# Designing a minibinder for RNA polymerase subunit omega

A single phenylalanine stands out on this site, the only aromatic ring in a largely aliphatic surface. It belongs to our target, the DNA-directed RNA polymerase subunit omega from an Omnitrophica bacterium.

Target sequence: MIEVPMEDLLKKTGSIFKLVNLAAKRTKDLNEGFKPRLATSGNKKNAAIALQEISEGKIKFKIDNTHI

Starting minibinder, 81 residues: QNDDADELRKALKKLKKFAKKFKGKKDYFKELKKLLAIAMKIFKKFIKAIKSGKDDADDAYDILILIILLIKEYLKYEANQ

Computed backbone of the complex, before any changes:
Amino acid sequence: MIEVPMEDLLKKTGSIFKLVNLAAKRTKDLNEGFKPRLATSGNKKNAAIALQEISEGKIKFKIDNTHI
Amino acid sequence: QNDDADELRKALKKLKKFAKKFKGKKDYFKELKKLLAIAMKIFKKFIKAIKSGKDDADDAYDILILIILLIKEYLKYEANQ
């Protein structure tokens, strides 16, 4: 179950398509060893970290068409 | 890994059935169809990665799980509007 409210995620991204693409890209980056931008990430999985980062505005949306 | 692929197949089937309940809401249905098409493309990559034993199988699995969860939560959110 996703811990971050869908409303917050949609407000930050503008659409479910942008949300899915941003979250997928960030999860991949975290899997590759990029550092979380959260004050505390705990034992969260990288996908959960990505969603939290989006909801807190820590990841700016930037469309990279070559990665989708 | 074959058990994981079967669970993902079942989850995608359930998601498609759930999405059909919103048939008749044209803007919502259009977006949902696009999301399902993306999920199916990534599912095919996941199956291919499992069969080949490549390193991207873990990334594809994580990303597919994320997409399924986001679509499920999106459908719940839209159903409550």
């Amino acid at each position: 179950m996703i811990e971050v409210p869908m409303e917050d995620l949609l407000k930050k991204t503008g659409s479910i398509f942008k949300l899915v693409n941003l979250a997928a890209k960030r999860t991949k980056d975290l899997n590759e060893g990029f550092k979380p931008r959260l004050a505390t990430s705990g034992n969260k999985k990288n996908a959960a970290i990505a969603l939290q980062e989006i909801s807190e505005g820590k990841i700016k949306f930037k469309i990279d068409n070559t990665h989708i | 890994q074959n058990d994981d692929a079967d669970e993902l197949r079942k989850a995608l089937k359930k998601l498609k059935k759930f999405a059909k309940k919103f048939k008749g809401k044209k803007d919502y249905f259009k977006e949902l169809k696009k999301l399902l098409a993306i999920a199916m493309k990534i599912f095919k990559k996941f199956i291919k990665a499992i069969k080949s034993g490549k390193d991207d199988a873990d990334d594809a699995y994580d990303i597919l799980i994320l997409i399924i969860l986001l679509i499920k939560e999106y459908l719940k959110y839209e159903a409550n509007q």

Every structure and outcome here is computed, so each is a prediction and none a measurement.

The ring is the target's Phe17, and the binder's helix 2 lies against it. Helix 3 covers the rest of the site, from target Ile2 and Met6 across Val20 to Asn31. We compare each mutant with the working design, the best one so far, beginning with the starting sequence. Mutations always refer to the binder.

## Helix 3 and the hydrophobic face

What happens with L66Y+Y74I, which adds one ring to helix 3 and removes another?

Result: The mutant is predicted to bind far more weakly. Binder Leu66 normally rests against target Ala23, Ala47 and Leu51, while Tyr74 covers Met6, Leu10 and Ile16. The mutant has no reliable placement on the target. Crowding at 66 and lost coverage at 74 are both plausible, but the pair cannot separate them.

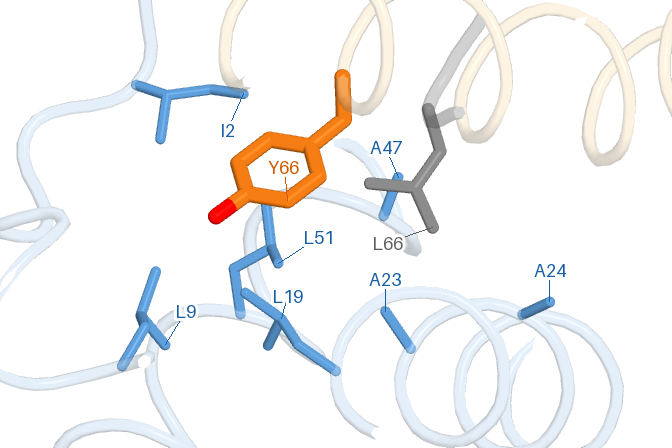
L66Y near Ala23, Ala47 and Leu51, with the old side chain gray, the new one orange and target residues blue. The close-ups each come from a single predicted structure, whose polar contacts are dashed; some don't hold up in repeat predictions, and the text doesn't count them.

How does L70A, which trims a helix 3 leucine to a methyl group, fare?

Result: It is expected to reduce affinity sharply. Binder Leu70 sits among target Ile2, Leu19, Val20 and Leu51, and with alanine there the model finds no convincing complex. The short side chain probably leaves a gap in the middle of the hydrophobic interface.

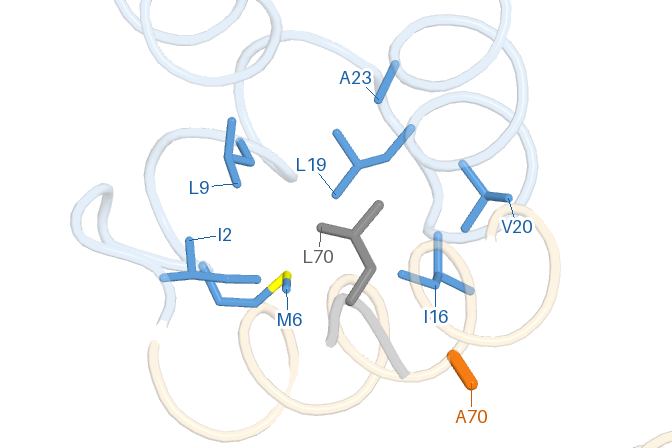
L70A laid onto the earlier design's pose, with target Ile2, Leu19 and Val20.

What about Y77E, an acid in place of a ring farther along helix 3?

Result: This is a much poorer predicted binder. Binder Tyr77 lies across target Met6, Glu7 and Leu10, whereas the mutant's position is uncertain. Glutamate gives up a broad packing surface and would bring negative charge near Glu7, and either could hurt.

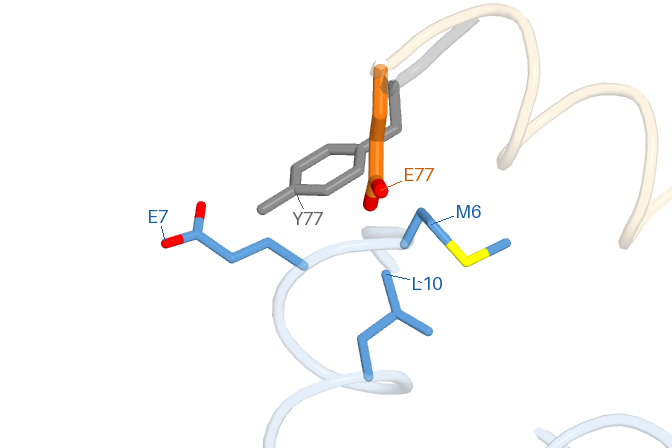
Y77E laid onto the earlier design's pose, beside target Met6, Glu7 and Leu10.

What does L69F, a larger hydrophobe on the same helix, do?

Result: Predicted affinity is essentially unchanged, and we keep leucine. Binder Leu69 touches target Ile2, and phenylalanine reaches Met1 as well. However, binder Leu70 and Glu73 lose their contact with Ile2, so the ring seems merely to redistribute packing at the target's N-terminus.

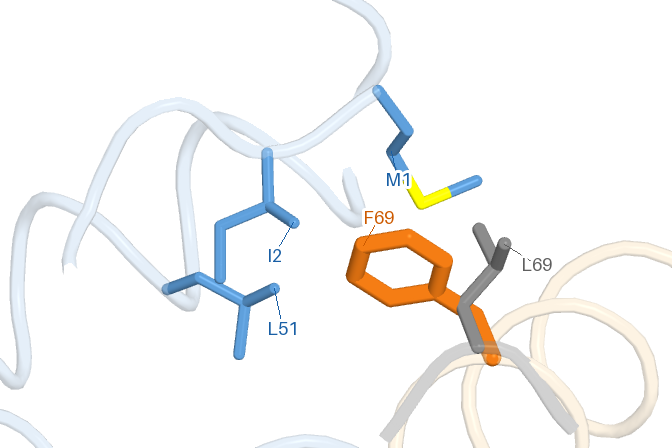
L69F with target Met1, Ile2 and Leu51.

And if K34F+Y74I changes helices 2 and 3 together?

Result: A large drop in affinity is predicted. Binder Lys34 has no consistent target contact here, while Tyr74 covers target Met6, Leu10 and Ile16. The mutant cannot be placed with confidence. Y74I is common to this mutant and the first, which makes it a suspect without isolating it.

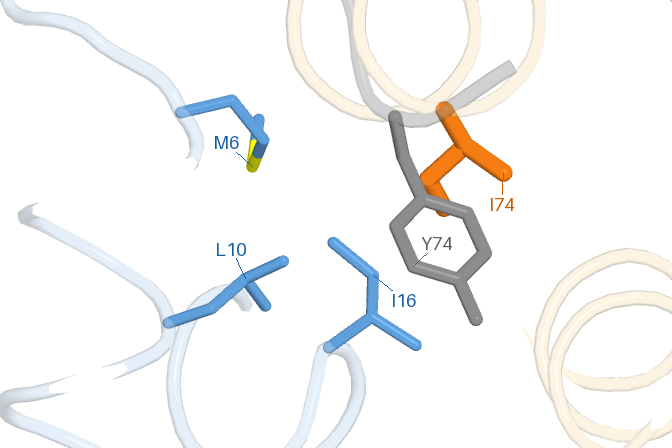
Y74I laid onto the earlier design's pose, with target Met6, Leu10 and Ile16.

## Around the target's Asn31, Ile16 and N-terminus

What follows from D62E+I63T, a longer acid beside a smaller, polar residue on helix 3?

Result: The pair is expected to enhance affinity, and it becomes the working design. Binder Asp62 only grazes target Asn31, but Glu62 forms a hydrogen bond to it, while the bond from binder Asp59 disappears. Thr63 makes less contact with target Ala24 than isoleucine does. Elsewhere, binder Glu31 settles against target Ile16, and Leu66 loses Ala47. Glutamate's extra reach may suit this polar edge, though neither mutation is tested alone.

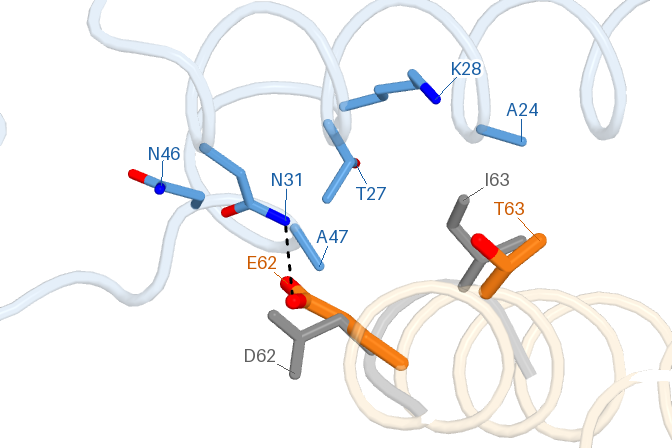
D62E+I63T near target Ala24, Thr27 and Asn31.

Where does Y74M, a flexible hydrophobe in place of the ring, leave us?

Result: The mutant is predicted to bind much more weakly. In the working design Tyr74 leans on target Leu10 and Ile16, and methionine yields no dependable binding mode. This time position 74 changes alone. Together with the isoleucine mutants, that suggests hydrophobicity is not enough and the patch needs something like tyrosine's broad, rigid ring.

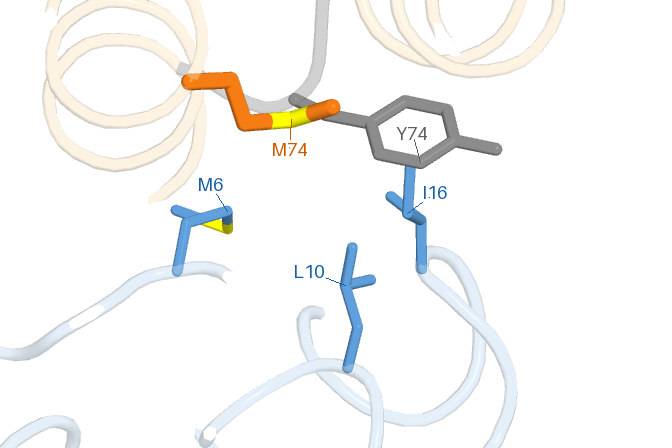
Y74M with target Met6, Leu10 and Ile16.

What if E31N+D59N turns an acid on each of the two helices into an amide?

Result: We get a poorer predicted binder. Binder Glu31 lies against target Ile16, but asparagine there makes no lasting contact. On helix 3, Asn59 packs against the target's Asn31 and hydrogen-bonds to it, where aspartate only brushes it. Binder Thr63 and Ile67 also gain contact with Ala24, and Leu66 regains Ala47. Added contacts evidently need not improve the prediction, and the loss on helix 2 may outweigh them.

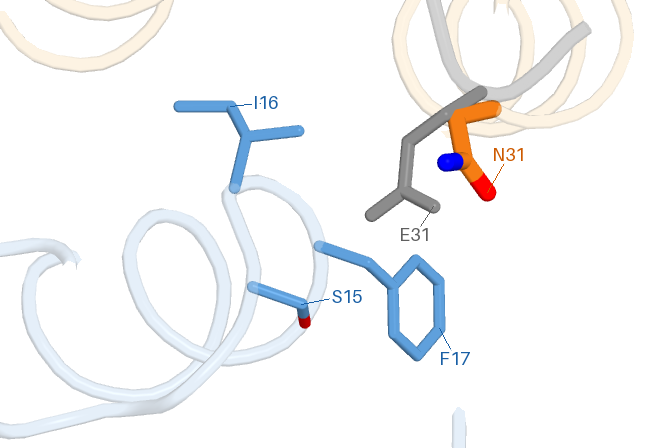
E31N beside target Ser15, Ile16 and Phe17.

How does E31S, a small hydroxyl side chain on helix 2, compare?

Result: It is expected to reduce affinity. Binder Ser31 touches target Phe17 in place of Ile16, and binder Ile38 loses its contact with Phe17. In this background glutamate's length seems useful, perhaps in setting how helix 2 lies.

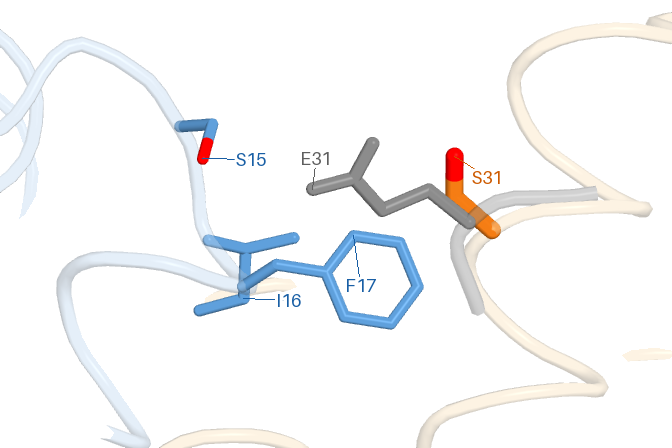
E31S with target Ser15, Ile16 and Phe17.

What does L32I do by moving a side-chain branch closer to the helix 2 backbone?

Result: This mutant is predicted to bind more tightly, so we carry it forward. Binder Leu32 makes no regular contact with the target, whereas isoleucine meets Ile16. Binder Leu66 also recovers target Ala47. Since the two isomers share size and chemistry, better shape fit is the likely reason.

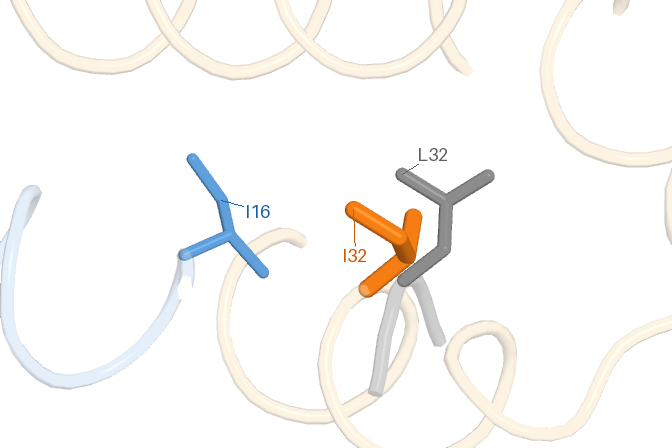
L32I beside target Ile16.

What comes of E73R, a charge reversal on helix 3?

Result: Weaker binding is predicted. Binder Glu73 rests on target Ile2. Arginine keeps that contact, reaches Met6 and hydrogen-bonds to the backbone of Val4, while binder Leu69 loses Met1. The contacts do not readily explain the decline.

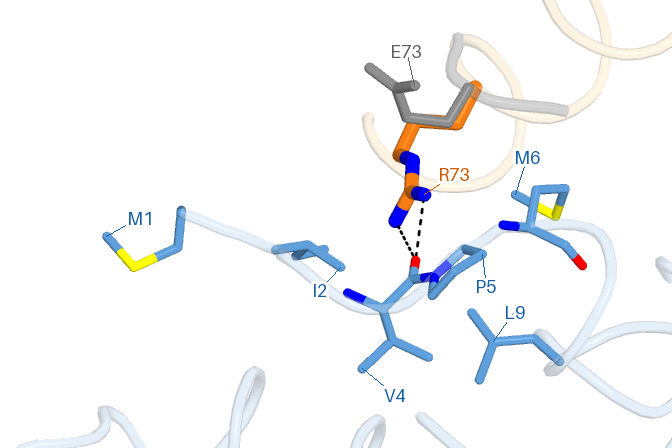
E73R among target Ile2, Val4 and Met6.

## The Phe17 patch and the neighboring helix 3 contacts

How does L35F+L66N fare, enlarging a leucine on helix 2 and making one on helix 3 polar?

Result: It is a far poorer predicted binder. In the working design, Leu35 contacts target Ile16, Phe17 and Val20, and Leu66 contacts Ala23 and Ala47. The mutant has no trustworthy docked structure. Phenylalanine may crowd its neighbors, or asparagine may bury an amide against nonpolar groups, and we cannot apportion the loss.

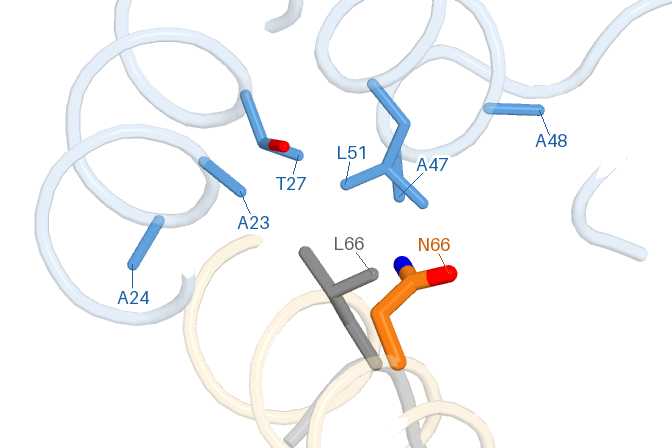
L66N near target Ala23, Ala47 and Leu51.

What about Y28E+L35S, which puts an acid and a small polar residue on helix 2?

Result: The mutations are expected to enhance affinity, and both enter the working design. Binder position 28 stays out of steady contact with either side chain. Ser35 trades leucine's packing against target Ile16, Phe17 and Val20 for a hydrogen bond to the Phe17 backbone. Binder Glu31 gains a hydrogen bond to target Ser15, Ile38 reaches Val20, and Thr63 meets Ala24. A small residue may let helix 2 sit more snugly, although a contribution from Glu28 cannot be excluded.

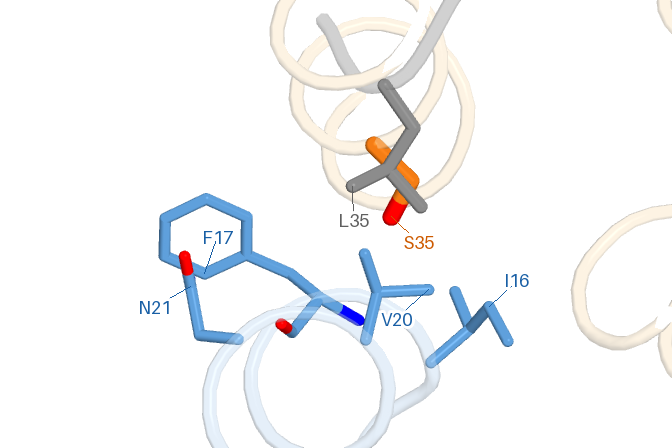
L35S with target Ile16, Phe17 and Val20.

What happens when L66W puts the largest side chain into helix 3?

Result: Predicted affinity falls steeply. Binder Leu66 nestles against target Ala23, Ala47 and Leu51. Tryptophan instead contacts Met1, Ile2, Ala47 and Ala48, and the binder shifts on the target. Considering the paired tyrosine and asparagine mutants too, we can infer that this spot prefers a medium-sized, nonpolar residue.

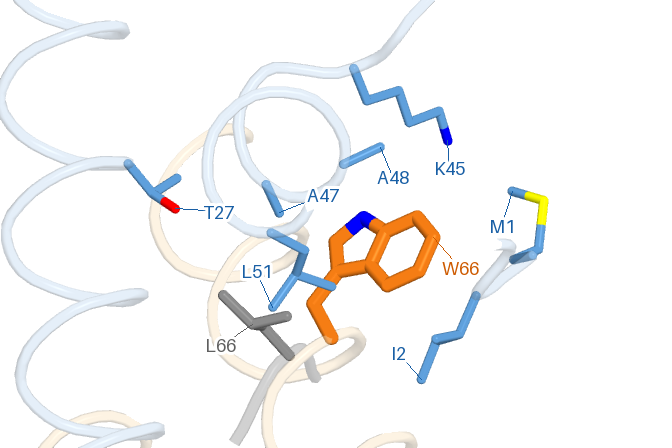
L66W with target Met1, Ile2, Ala47 and Ala48.

And K34W+I67W, with a tryptophan on each of the two helices?

Result: The mutant is predicted to bind more weakly. Binder Trp34 touches target Phe17, as Lys34 now does, and Trp67 extends isoleucine's contact with Val20 to include Asn21. Binder Leu66 gains Ala24, but Ser35 loses its backbone hydrogen bond and Ile38 leaves both Phe17 and Val20. One or both rings may be prying helix 2 away.

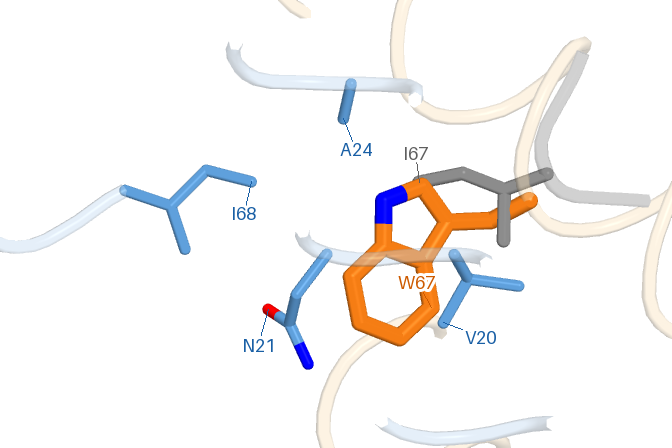
I67W near target Val20, Asn21 and Ala24.

What does E31S+I38M, one shorter and one longer side chain on helix 2, do?

Result: It is about an equal predicted binder, and the working design stays. Binder Ser31 gives up glutamate's hydrogen bond to target Ser15 and only skims Ser15, Ile16 and Phe17. Met38 contacts Asn21 in place of Phe17 and Val20. Binder Thr63 loses Ala24, and Leu66 loses Leu51. These losses do not explain the tie. E31S alone reduces predicted affinity in the earlier background, so either methionine compensates or Glu31 matters less here.

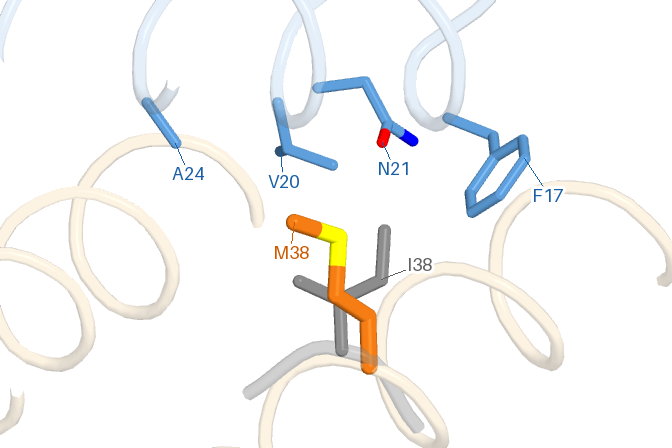
I38M with target Phe17, Val20 and Asn21.

What is the effect of D27R+L69S, a charge reversal on helix 2 with a small polar residue on helix 3?

Result: No real change in affinity is expected, and neither mutation is kept. Binder position 27 has no stable target contact before or after. Ser69 retains target Ile2 but lets go of Met1, while binder Asp59 regains its hydrogen bond to target Asn31. With phenylalanine also neutral, position 69 appears tolerant.

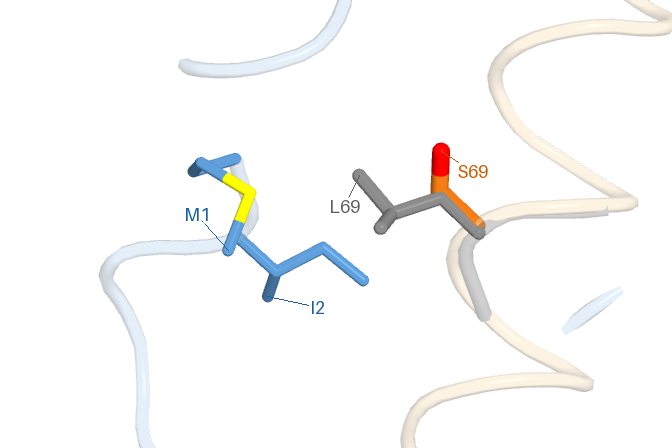
L69S beside target Met1 and Ile2.

## The whole interface

The best design overall carries Y28E+L32I+L35S+D62E+I63T. It has a confidently modelled interface and is predicted to bind far more tightly than the starting design.

Final sequence: QNDDADELRKALKKLKKFAKKFKGKKDEFKEIKKSLAIAMKIFKKFIKAIKSGKDDADDAYETLILIILLIKEYLKYEANQ

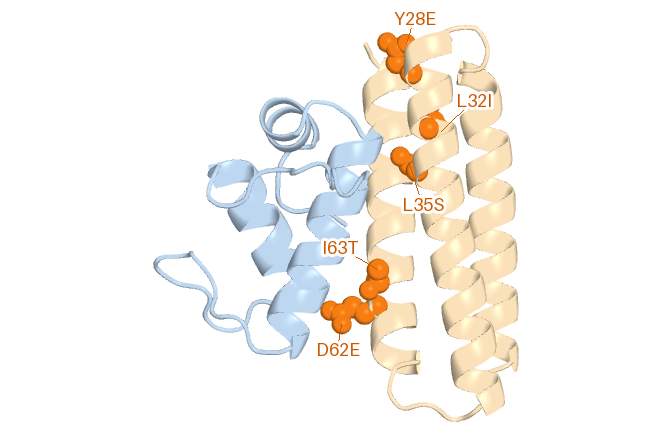
The final complex, with the target pale blue, the binder pale orange and side chains that differ from the start as orange spheres.

So what does this target want? The predictions favor a hydrophobic stripe on the binder's helix 3. That means a medium-sized leucine at 66 against target Ala23, Ala47 and Leu51, and another at 70 against Ile2, Leu19, Val20 and Leu51. Broad tyrosine rings at 74 and 77 cover the patch around Met6 and Leu10. Ile67 adds contact with Val20, while position 69 seems flexible in its demands.

Around that stripe, the predictions favor close fit and well-placed hydrogen bonds. Binder Glu31 reaches target Ser15, Ser35 bonds to the Phe17 backbone, and Lys34 and Ile38 lie against Phe17. Glu62 meets target Asn31, with Thr63 beside Ala24. The support for Ser35, Glu62 and Thr63 comes only from paired mutations. Isoleucine is favored over leucine at 32, although its contact with Ile16 does not persist in the final model.

The predictions disfavor shrinking Leu70, replacing either tyrosine ring with the non-aromatic residues tried, putting arginine at 73, and adding tryptophan at 66 or at 34 and 67 together.